# Replacements at a Nanobody Interface with a HIT Domain-Containing Protein

The target is a HIT domain-containing protein from Nautiliaceae, and the binder is a nanobody of 122 residues. Every structure and every binding call in this note is computed; none is measured.

Target sequence: MTCPLCISRNENIIYKDSFLRVILVDEIPGYIRIITQRHIKELSDLNDEEAIKITLIIKKIEKVMIEVLNPDKINIASLGNIVPHLHFHLIPRYKNDPWWPEATFCEKKREFNYPTSNLEELKQRIKDIF

Starting nanobody sequence: QVQLVESGGGSAQPGGSLRLSCAVSGSLEDITILGWFRQAPGKQRELVARIKVVIEELNYADSVKGRFTISRDNGWNTVYLQSNSLKPEDSAVYYCNVRQLVPGRPLPVDYWGQGTQVTVSS

Modelled complex:
Amino acid sequence: MTCPLCISRNENIIYKDSFLRVILVDEIPGYIRIITQRHIKELSDLNDEEAIKITLIIKKIEKVMIEVLNPDKINIASLGNIVPHLHFHLIPRYKNDPWWPEATFCEKKREFNYPTSNLEELKQRIKDIF
Amino acid sequence: QVQLVESGGGSAQPGGSLRLSCAVSGSLEDITILGWFRQAPGKQRELVARIKVVIEELNYADSVKGRFTISRDNGWNTVYLQSNSLKPEDSAVYYCNVRQLVPGRPLPVDYWGQGTQVTVSS
């Protein structure tokens, strides 16, 4: 099976190096995905130095997301049941979003009009972390 | 706000060494770059060395690779530039630089020291 995350296709890339890439995902405005460049399955496949680094990057990106998007919460998840290539979802959540209080892979409960005018600022401020 | 004070400049013979220090104080959260730049008379300020803090990457100008080493203490209080095998071409005012992400501002802020003179005799 060819891994769709091993090749960067049609991605809105914010930052990329030899270790990871950070992308903006269109599915939910402000949704950030952090993807390891190596095809590894689990967080424990990282060495300690890598694990510390990616965790700190997640924290720094979350801080920018909070400041720019003013969400009620950020959800952070690493799943991979469908694509077993290590990646992290950082998803802005609002109390009236389609899934609140459930996870975004559940059935939608309502419509929600996301603000989109700050997405270019979000991308630039995430890029400035690096 | 961040304040920077350079020290350690002075005169050296060709082949000599100097260690520059930059004392960093103030609000030190979310620093993304720690660096040294230099400016010789009649020239533009140029990068010498920097630490990209988040990705832990060191960058050096080609003219100083293998001769200069940038380092820092764990608390971000002091940034060093160990300058070995000095040449007359290294004569310049050396500036410490810090880049910081400041809450509520969309752009990073650059801070600069007042500079310290390095003079290598010919």

The site poses a mixed chemical problem. Target helices present a cluster of lysines (Lys53, Lys59, Lys60, Lys63), while Ile57, Ile129 and Phe130 offer a greasy surface beside them. Acidic residues (Glu67, Glu121, Asp128) lie nearby, close to Arg125. A binder therefore has to match positive, negative and nonpolar patches within one footprint.

In the starting model, binder CDR1 places Asp30 in a salt bridge with target Lys63 and Thr32 against Ile129. CDR2 covers the greasy patch with Val54 and Ile55. In CDR3, Leu101 rests on Asp128 and Ile129, Pro108 rests on Asp128, and the backbone of Gly104 hydrogen-bonds to Glu67. The starting design is the first baseline.

## 1. Round 1: D30L and L101M

This round joins a CDR1 replacement, D30L, to a CDR3 replacement, L101M. In the baseline, Asp30 forms a salt bridge with target Lys63, and Leu101 packs against Asp128 and Ile129.

As a result of D30L and L101M together, predicted affinity decreases by a large margin, and the baseline stays. The model finds no reliable placement for the variant, so no new contacts can be read. Leu30 cannot pair with a lysine, which may contribute, but the two effects are not separated.

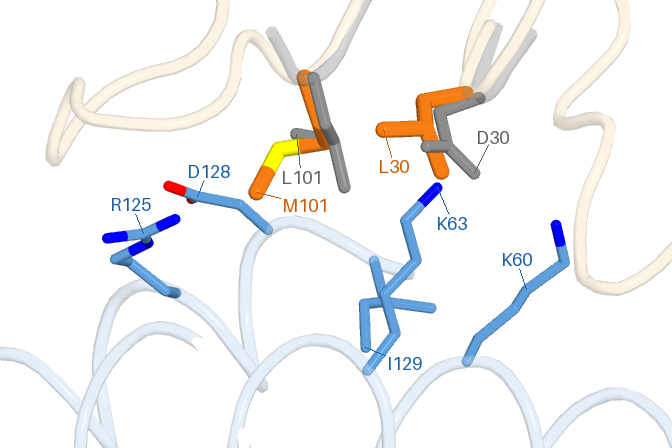
D30L and L101M, with the old side chains gray, the new ones orange and target residues Lys60, Lys63, Arg125, Asp128 and Ile129 blue; the variant is laid onto the earlier design's pose. Here and below, any dashes link polar atoms that lie close in one sampled model; the discussion ignores those that don't recur across predictions.

## 2. Round 2: K52R and L58I

Both replacements fall in CDR2. Lys52 only grazes target Phe130, and Leu58 has no steady contact with the target.

In silico, K52R with L58I should raise affinity for the target, and the pair becomes the new baseline. The Arg52 side chain now hydrogen-bonds to the backbone of Phe130, while Ile58 still makes no steady contact. The added polar contact is a plausible source of the gain, though the pair is tested only together.

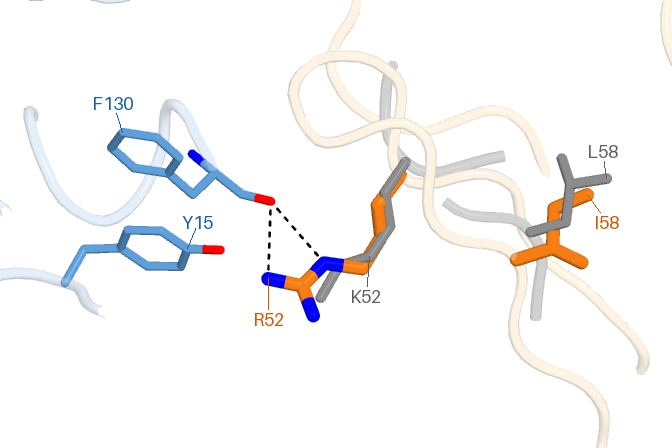
K52R and L58I, shown with target residues Tyr15 and Phe130.

## 3. Round 3: I55K and G104Y

I55K changes CDR2, and G104Y changes CDR3. Ile55 packs on target Tyr15 and Phe130; Gly104 offers its backbone to Glu67 in a hydrogen bond.

For binding to the target, I55K plus G104Y is predicted to be strongly detrimental, and the baseline is kept. No dependable pose emerges. A charged lysine suits an aromatic, nonpolar contact less well than isoleucine does, and tyrosine adds bulk where glycine had none; either could be responsible.

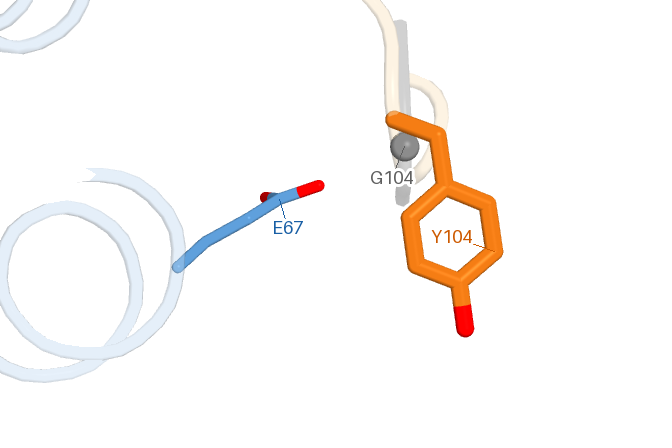
G104Y near target residue Glu67, with the variant laid onto the earlier design's pose.

## 4. Round 4: V54A and I55G

Two neighboring CDR2 side chains are trimmed here. Val54 packs on target Ile57, Lys60, Ile129 and Phe130, and Ile55 covers Tyr15 and Phe130.

V54A and I55G are evaluated as a pair for their effect on binding to the target, and the computed call is heavily unfavorable. The baseline does not change. The docking is too uncertain to describe. Both replacements remove nonpolar surface, which probably weakens the hold on the greasy patch, but their shares remain unknown.

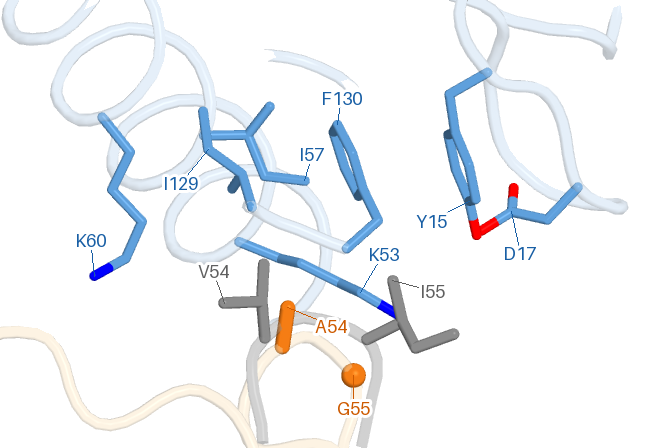
V54A and I55G, with target residues Tyr15, Asp17, Lys53, Ile57, Lys60, Ile129 and Phe130; the variant is laid onto the earlier design's pose.

## 5. Round 5: E29R and P106T

E29R sits in CDR1 and P106T in CDR3. Glu29 forms a salt bridge with target Lys63, whereas Pro106 has only marginal contact with Glu121, Arg125 and Asp128.

Together, E29R and P106T appear to impair binding to the target severely, according to the prediction, and neither is carried forward. The variant has no trustworthy pose. Arg29 would bring positive charge toward a lysine cluster, a likely source of repulsion, although P106T may also contribute.

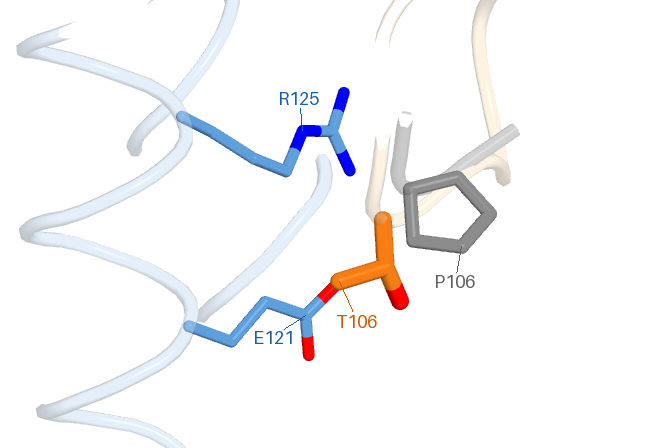
P106T, with target residues Glu121 and Arg125.

## 6. Round 6: T32Y and P103H

T32Y enlarges a CDR1 side chain, and P103H alters CDR3. Thr32 packs on target Ile129, and Pro103 lightly brushes Glu67.

As a result of T32Y and P103H, predicted affinity falls sharply, leaving the baseline in place. The model again commits to no binding arrangement. Tyrosine may be too large for the space threonine occupies, but the contacts cannot confirm this or tell the two replacements apart.

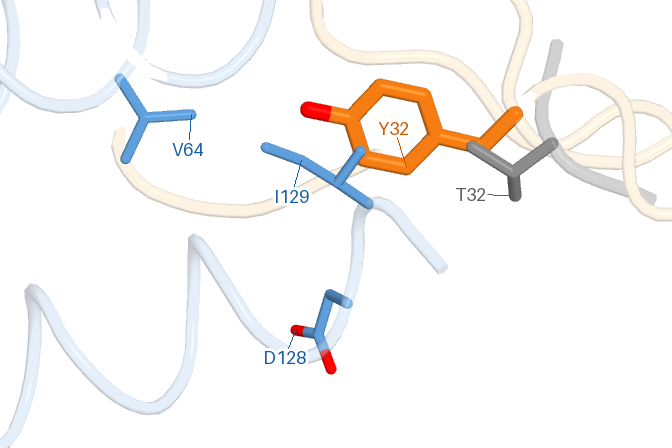
T32Y, with target residues Val64, Asp128 and Ile129.

## 7. Round 7: I55Q and L101Y

I55Q places a polar side chain in CDR2, and L101Y an aromatic one in CDR3. Ile55 packs on target Tyr15 and Phe130; Leu101 packs on Asp128 and Ile129.

In silico, I55Q and L101Y together should lower affinity for the target, so the baseline holds. The modelled pose shifts. Gln55 has slight contact with Tyr15 and Lys127, and Tyr101 with Lys53 and Phe130. Two well-packed nonpolar residues are thus exchanged for weak contacts, which fits the loss without assigning it to either position.

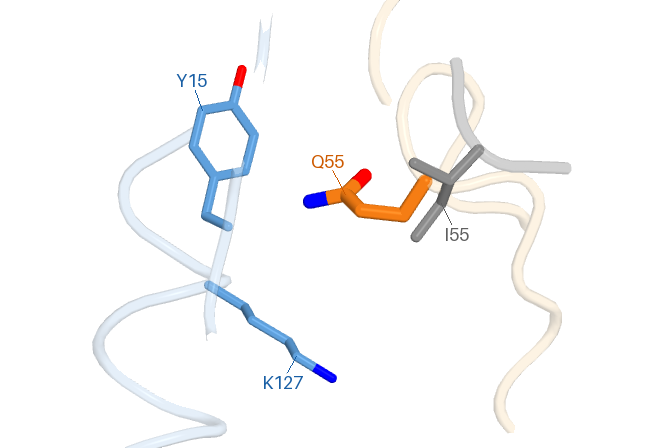
I55Q, with target residues Tyr15 and Lys127; the old binder is laid onto the new pose.

## 8. Round 8: P106L

Here CDR3 changes at a single position. Pro106 lies at the edge of target Glu121, Arg125 and Asp128 without packing firmly on any of them.

For binding to the target, P106L is predicted to be neutral, and the baseline remains as it was. Leu106 now packs on Glu121. A nonpolar side chain offers no charge to pair with a glutamate, which may be why the extra contact brings no predicted gain.

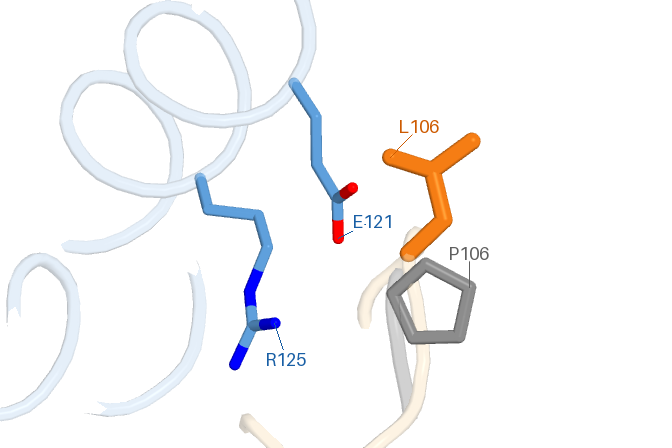
P106L, with target residues Glu121 and Arg125.

## 9. Round 9: G104R

G104R puts a long, positively charged side chain at a CDR3 glycine whose backbone hydrogen-bonds to target Glu67.

G104R is evaluated for its effect on binding to the target, and the computed call is neutral; the baseline is retained. Arg104 shows no steady target contact, and the backbone hydrogen bond is gone. The opposite charge of Glu67 is evidently not enough to secure the arginine in the model. The contacts do not explain why the lost bond costs so little.

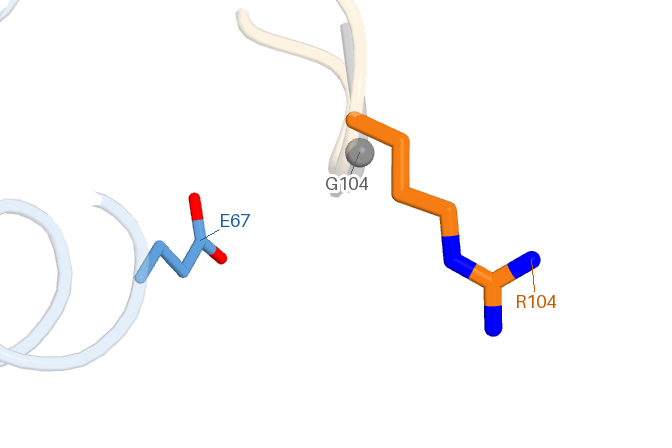
G104R, with target residue Glu67.

## 10. Round 10: V54D

V54D acts alone in CDR2. Val54 packs on target Ile57, Lys60, Ile129 and Phe130.

V54D appears to impair binding to the target, with a large predicted loss, and the baseline stands. No confident arrangement remains from which to read contacts. The likely reason is polarity: aspartate carries a charge into a mostly nonpolar patch, and the nearby Lys60 does not seem to compensate.

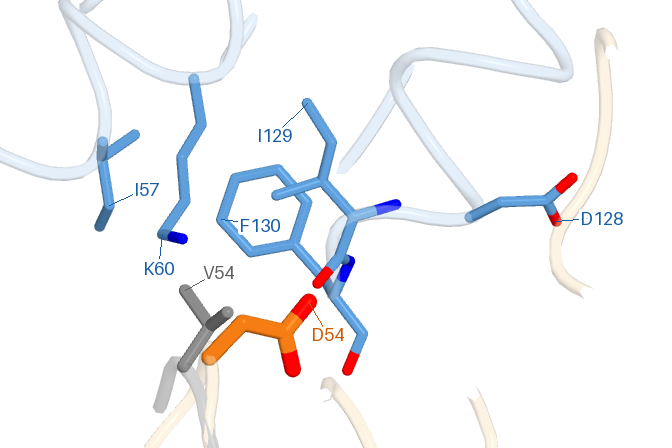
V54D, with target residues Ile57, Lys60, Asp128, Ile129 and Phe130; the variant is laid onto the earlier design's pose.

## 11. Round 11: R52K and P106K

R52K returns CDR2 position 52 to lysine, while P106K alters CDR3. The Arg52 side chain hydrogen-bonds to the backbone of target Phe130, and Pro106 barely reaches Glu121, Arg125 and Asp128.

As a result of R52K and P106K, predicted affinity increases, and both enter the new baseline. Lys52 merely skims Phe130, but Lys106 packs on Glu121. Elsewhere, binder Glu29 gains a salt bridge with Lys59, and the backbone of Arg105 hydrogen-bonds to Arg125. Lysine's charge complements Glu121, a plausible advantage, though this round alone does not isolate it.

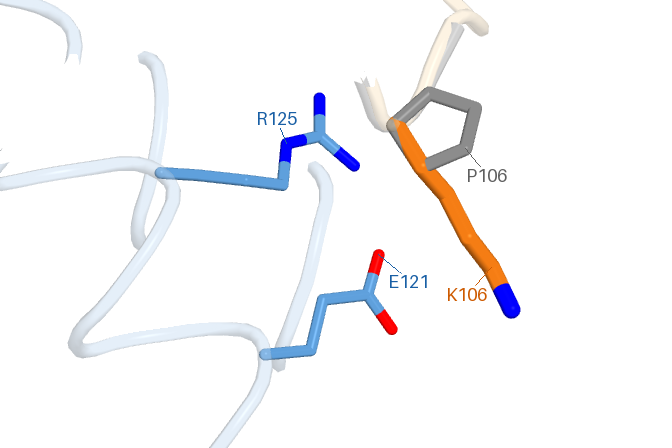
P106K, with target residues Glu121 and Arg125.

## 12. Round 12: D30Y and G104S

D30Y changes CDR1, and G104S changes CDR3. Asp30 now forms salt bridges with target Lys60 and Lys63, while Gly104 has only a faint contact with Glu67.

In silico, D30Y and G104S in combination should lower affinity for the target by a wide margin, and the baseline persists. The variant's pose cannot be trusted. Tyrosine lacks the negative charge that pairs with the two lysines, a probable weakness, but G104S is not tested separately.

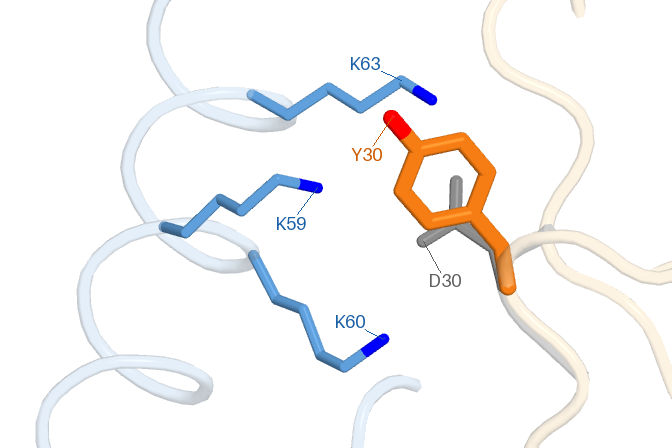
D30Y, with target residues Lys59, Lys60 and Lys63; the variant is laid onto the earlier design's pose.

## 13. Round 13: K106P

K106P restores proline at one CDR3 position and changes nothing else. Lys106 packs on target Glu121.

For binding to the target, K106P is predicted to be strongly detrimental, so Lys106 stays in the baseline. Pro106 has only peripheral contact with Glu121, Arg125 and Asp128. The Glu29 salt bridge with Lys59 and the Arg105 backbone hydrogen bond to Arg125 also disappear. This single change supports a real role for Lys106 in the model when position 52 is lysine, probably through its charge near Glu121.

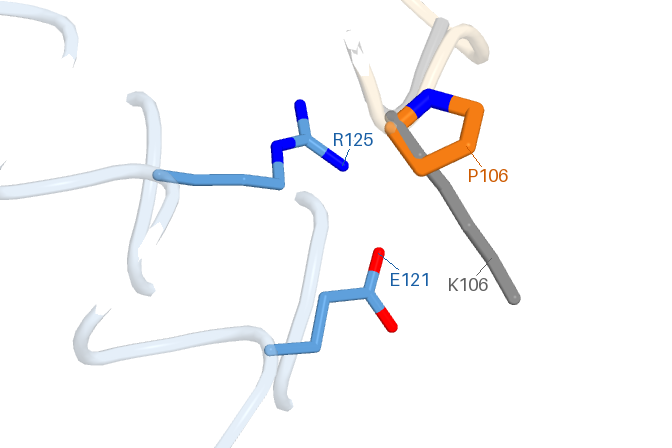
K106P, with target residues Glu121 and Arg125.

## 14. Round 14: G104Y and R105D

Two adjacent CDR3 residues change. Gly104 scarcely meets target Glu67, and Arg105 hydrogen-bonds to Arg125 through its backbone.

G104Y and R105D are evaluated jointly for their effect on binding to the target, and the computed call is very unfavorable. The baseline is unchanged. With no reliable pose, the cause stays open: tyrosine adds bulk and aspartate reverses a charge, and either might disturb the loop.

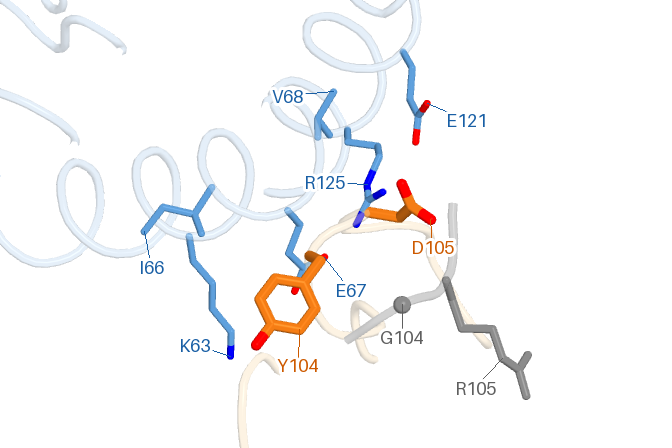
R105D and G104Y, with target residues Lys63, Ile66, Glu67, Val68, Glu121 and Arg125; the variant is laid onto the earlier design's pose.

## 15. Round 15: L107R

L107R is a lone CDR3 replacement. Leu107 makes no steady contact with the target.

L107R appears to improve binding to the target in the prediction, and it joins the baseline. Arg107 packs on Gln124 and forms a salt bridge with Asp128. A positive side chain facing an aspartate is a simple and likely explanation, since the leucine it replaces contributes no steady contact.

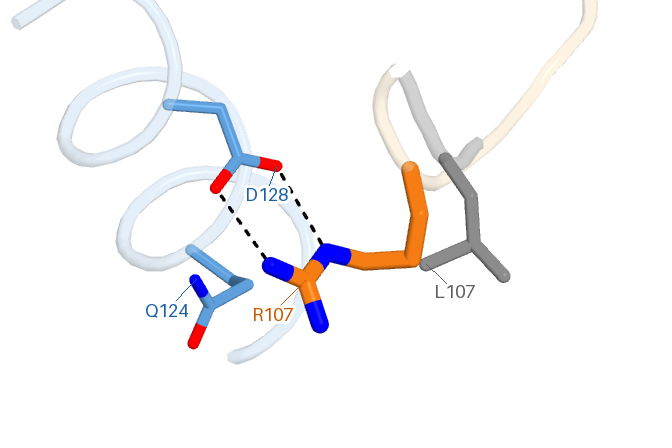
L107R, with target residues Gln124 and Asp128.

## 16. Round 16: D30Q

D30Q alters CDR1 alone, swapping a charged side chain for a neutral polar one. Asp30 holds salt bridges with target Lys60 and Lys63.

As a result of D30Q, predicted affinity decreases, and Asp30 is kept. Gln30 retains a hydrogen bond to Lys60 but no contact with Lys63, and the Gly104 backbone hydrogen bond to Glu67 is lost as well. The missing negative charge is the likely reason.

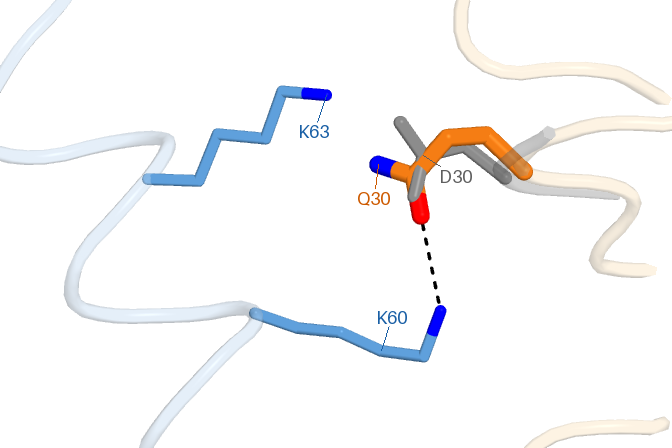
D30Q, with target residues Lys60 and Lys63.

## Final design

The best design is the baseline set in round 15. It differs from the start by L58I, P106K and L107R, and is predicted to bind far better. Confidence in its modelled interface is moderate.

Final nanobody sequence: QVQLVESGGGSAQPGGSLRLSCAVSGSLEDITILGWFRQAPGKQRELVARIKVVIEEINYADSVKGRFTISRDNGWNTVYLQSNSLKPEDSAVYYCNVRQLVPGRKRPVDYWGQGTQVTVSS

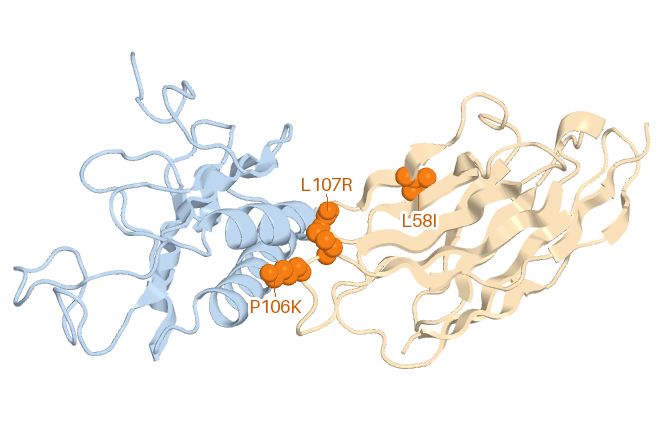
The whole final complex, with the target pale blue, the binder pale orange and the side chains that differ from the start shown as orange spheres.

## What this target wants from a binder

The predictions favor a binder that matches each patch in kind. Toward the target's lysines, CDR1 needs negative charge. Asp30 has the clearest support, because D30Q alone is predicted to weaken binding; Glu29 probably plays a similar part, but E29R is tested only alongside P106T.

Against Ile57, Ile129 and Phe130, CDR2 needs nonpolar side chains. Val54 is the firmest case, since V54D alone is predicted to be very harmful. Ile55 looks valuable too, yet every replacement there comes with another. The same caution applies to Leu101 and Thr32, where keeping the existing residue is the safer choice.

Toward Glu121 and Asp128, CDR3 benefits from positive charge. Lysine at position 106 is favored over proline, and leucine in an earlier background gives no gain over proline. Arginine at position 107 is favored over leucine.

Position 104 is less settled: arginine alone is neutral, whereas tyrosine and serine appear only in poorly predicted pairs. Position 52 is also unresolved, because both of its changes come with others.

What to avoid, on these predictions, is charge in the greasy patch and the loss of negative charge facing the lysines. One untested concern remains: binder Glu56 lies near target Glu49, where like charges may repel.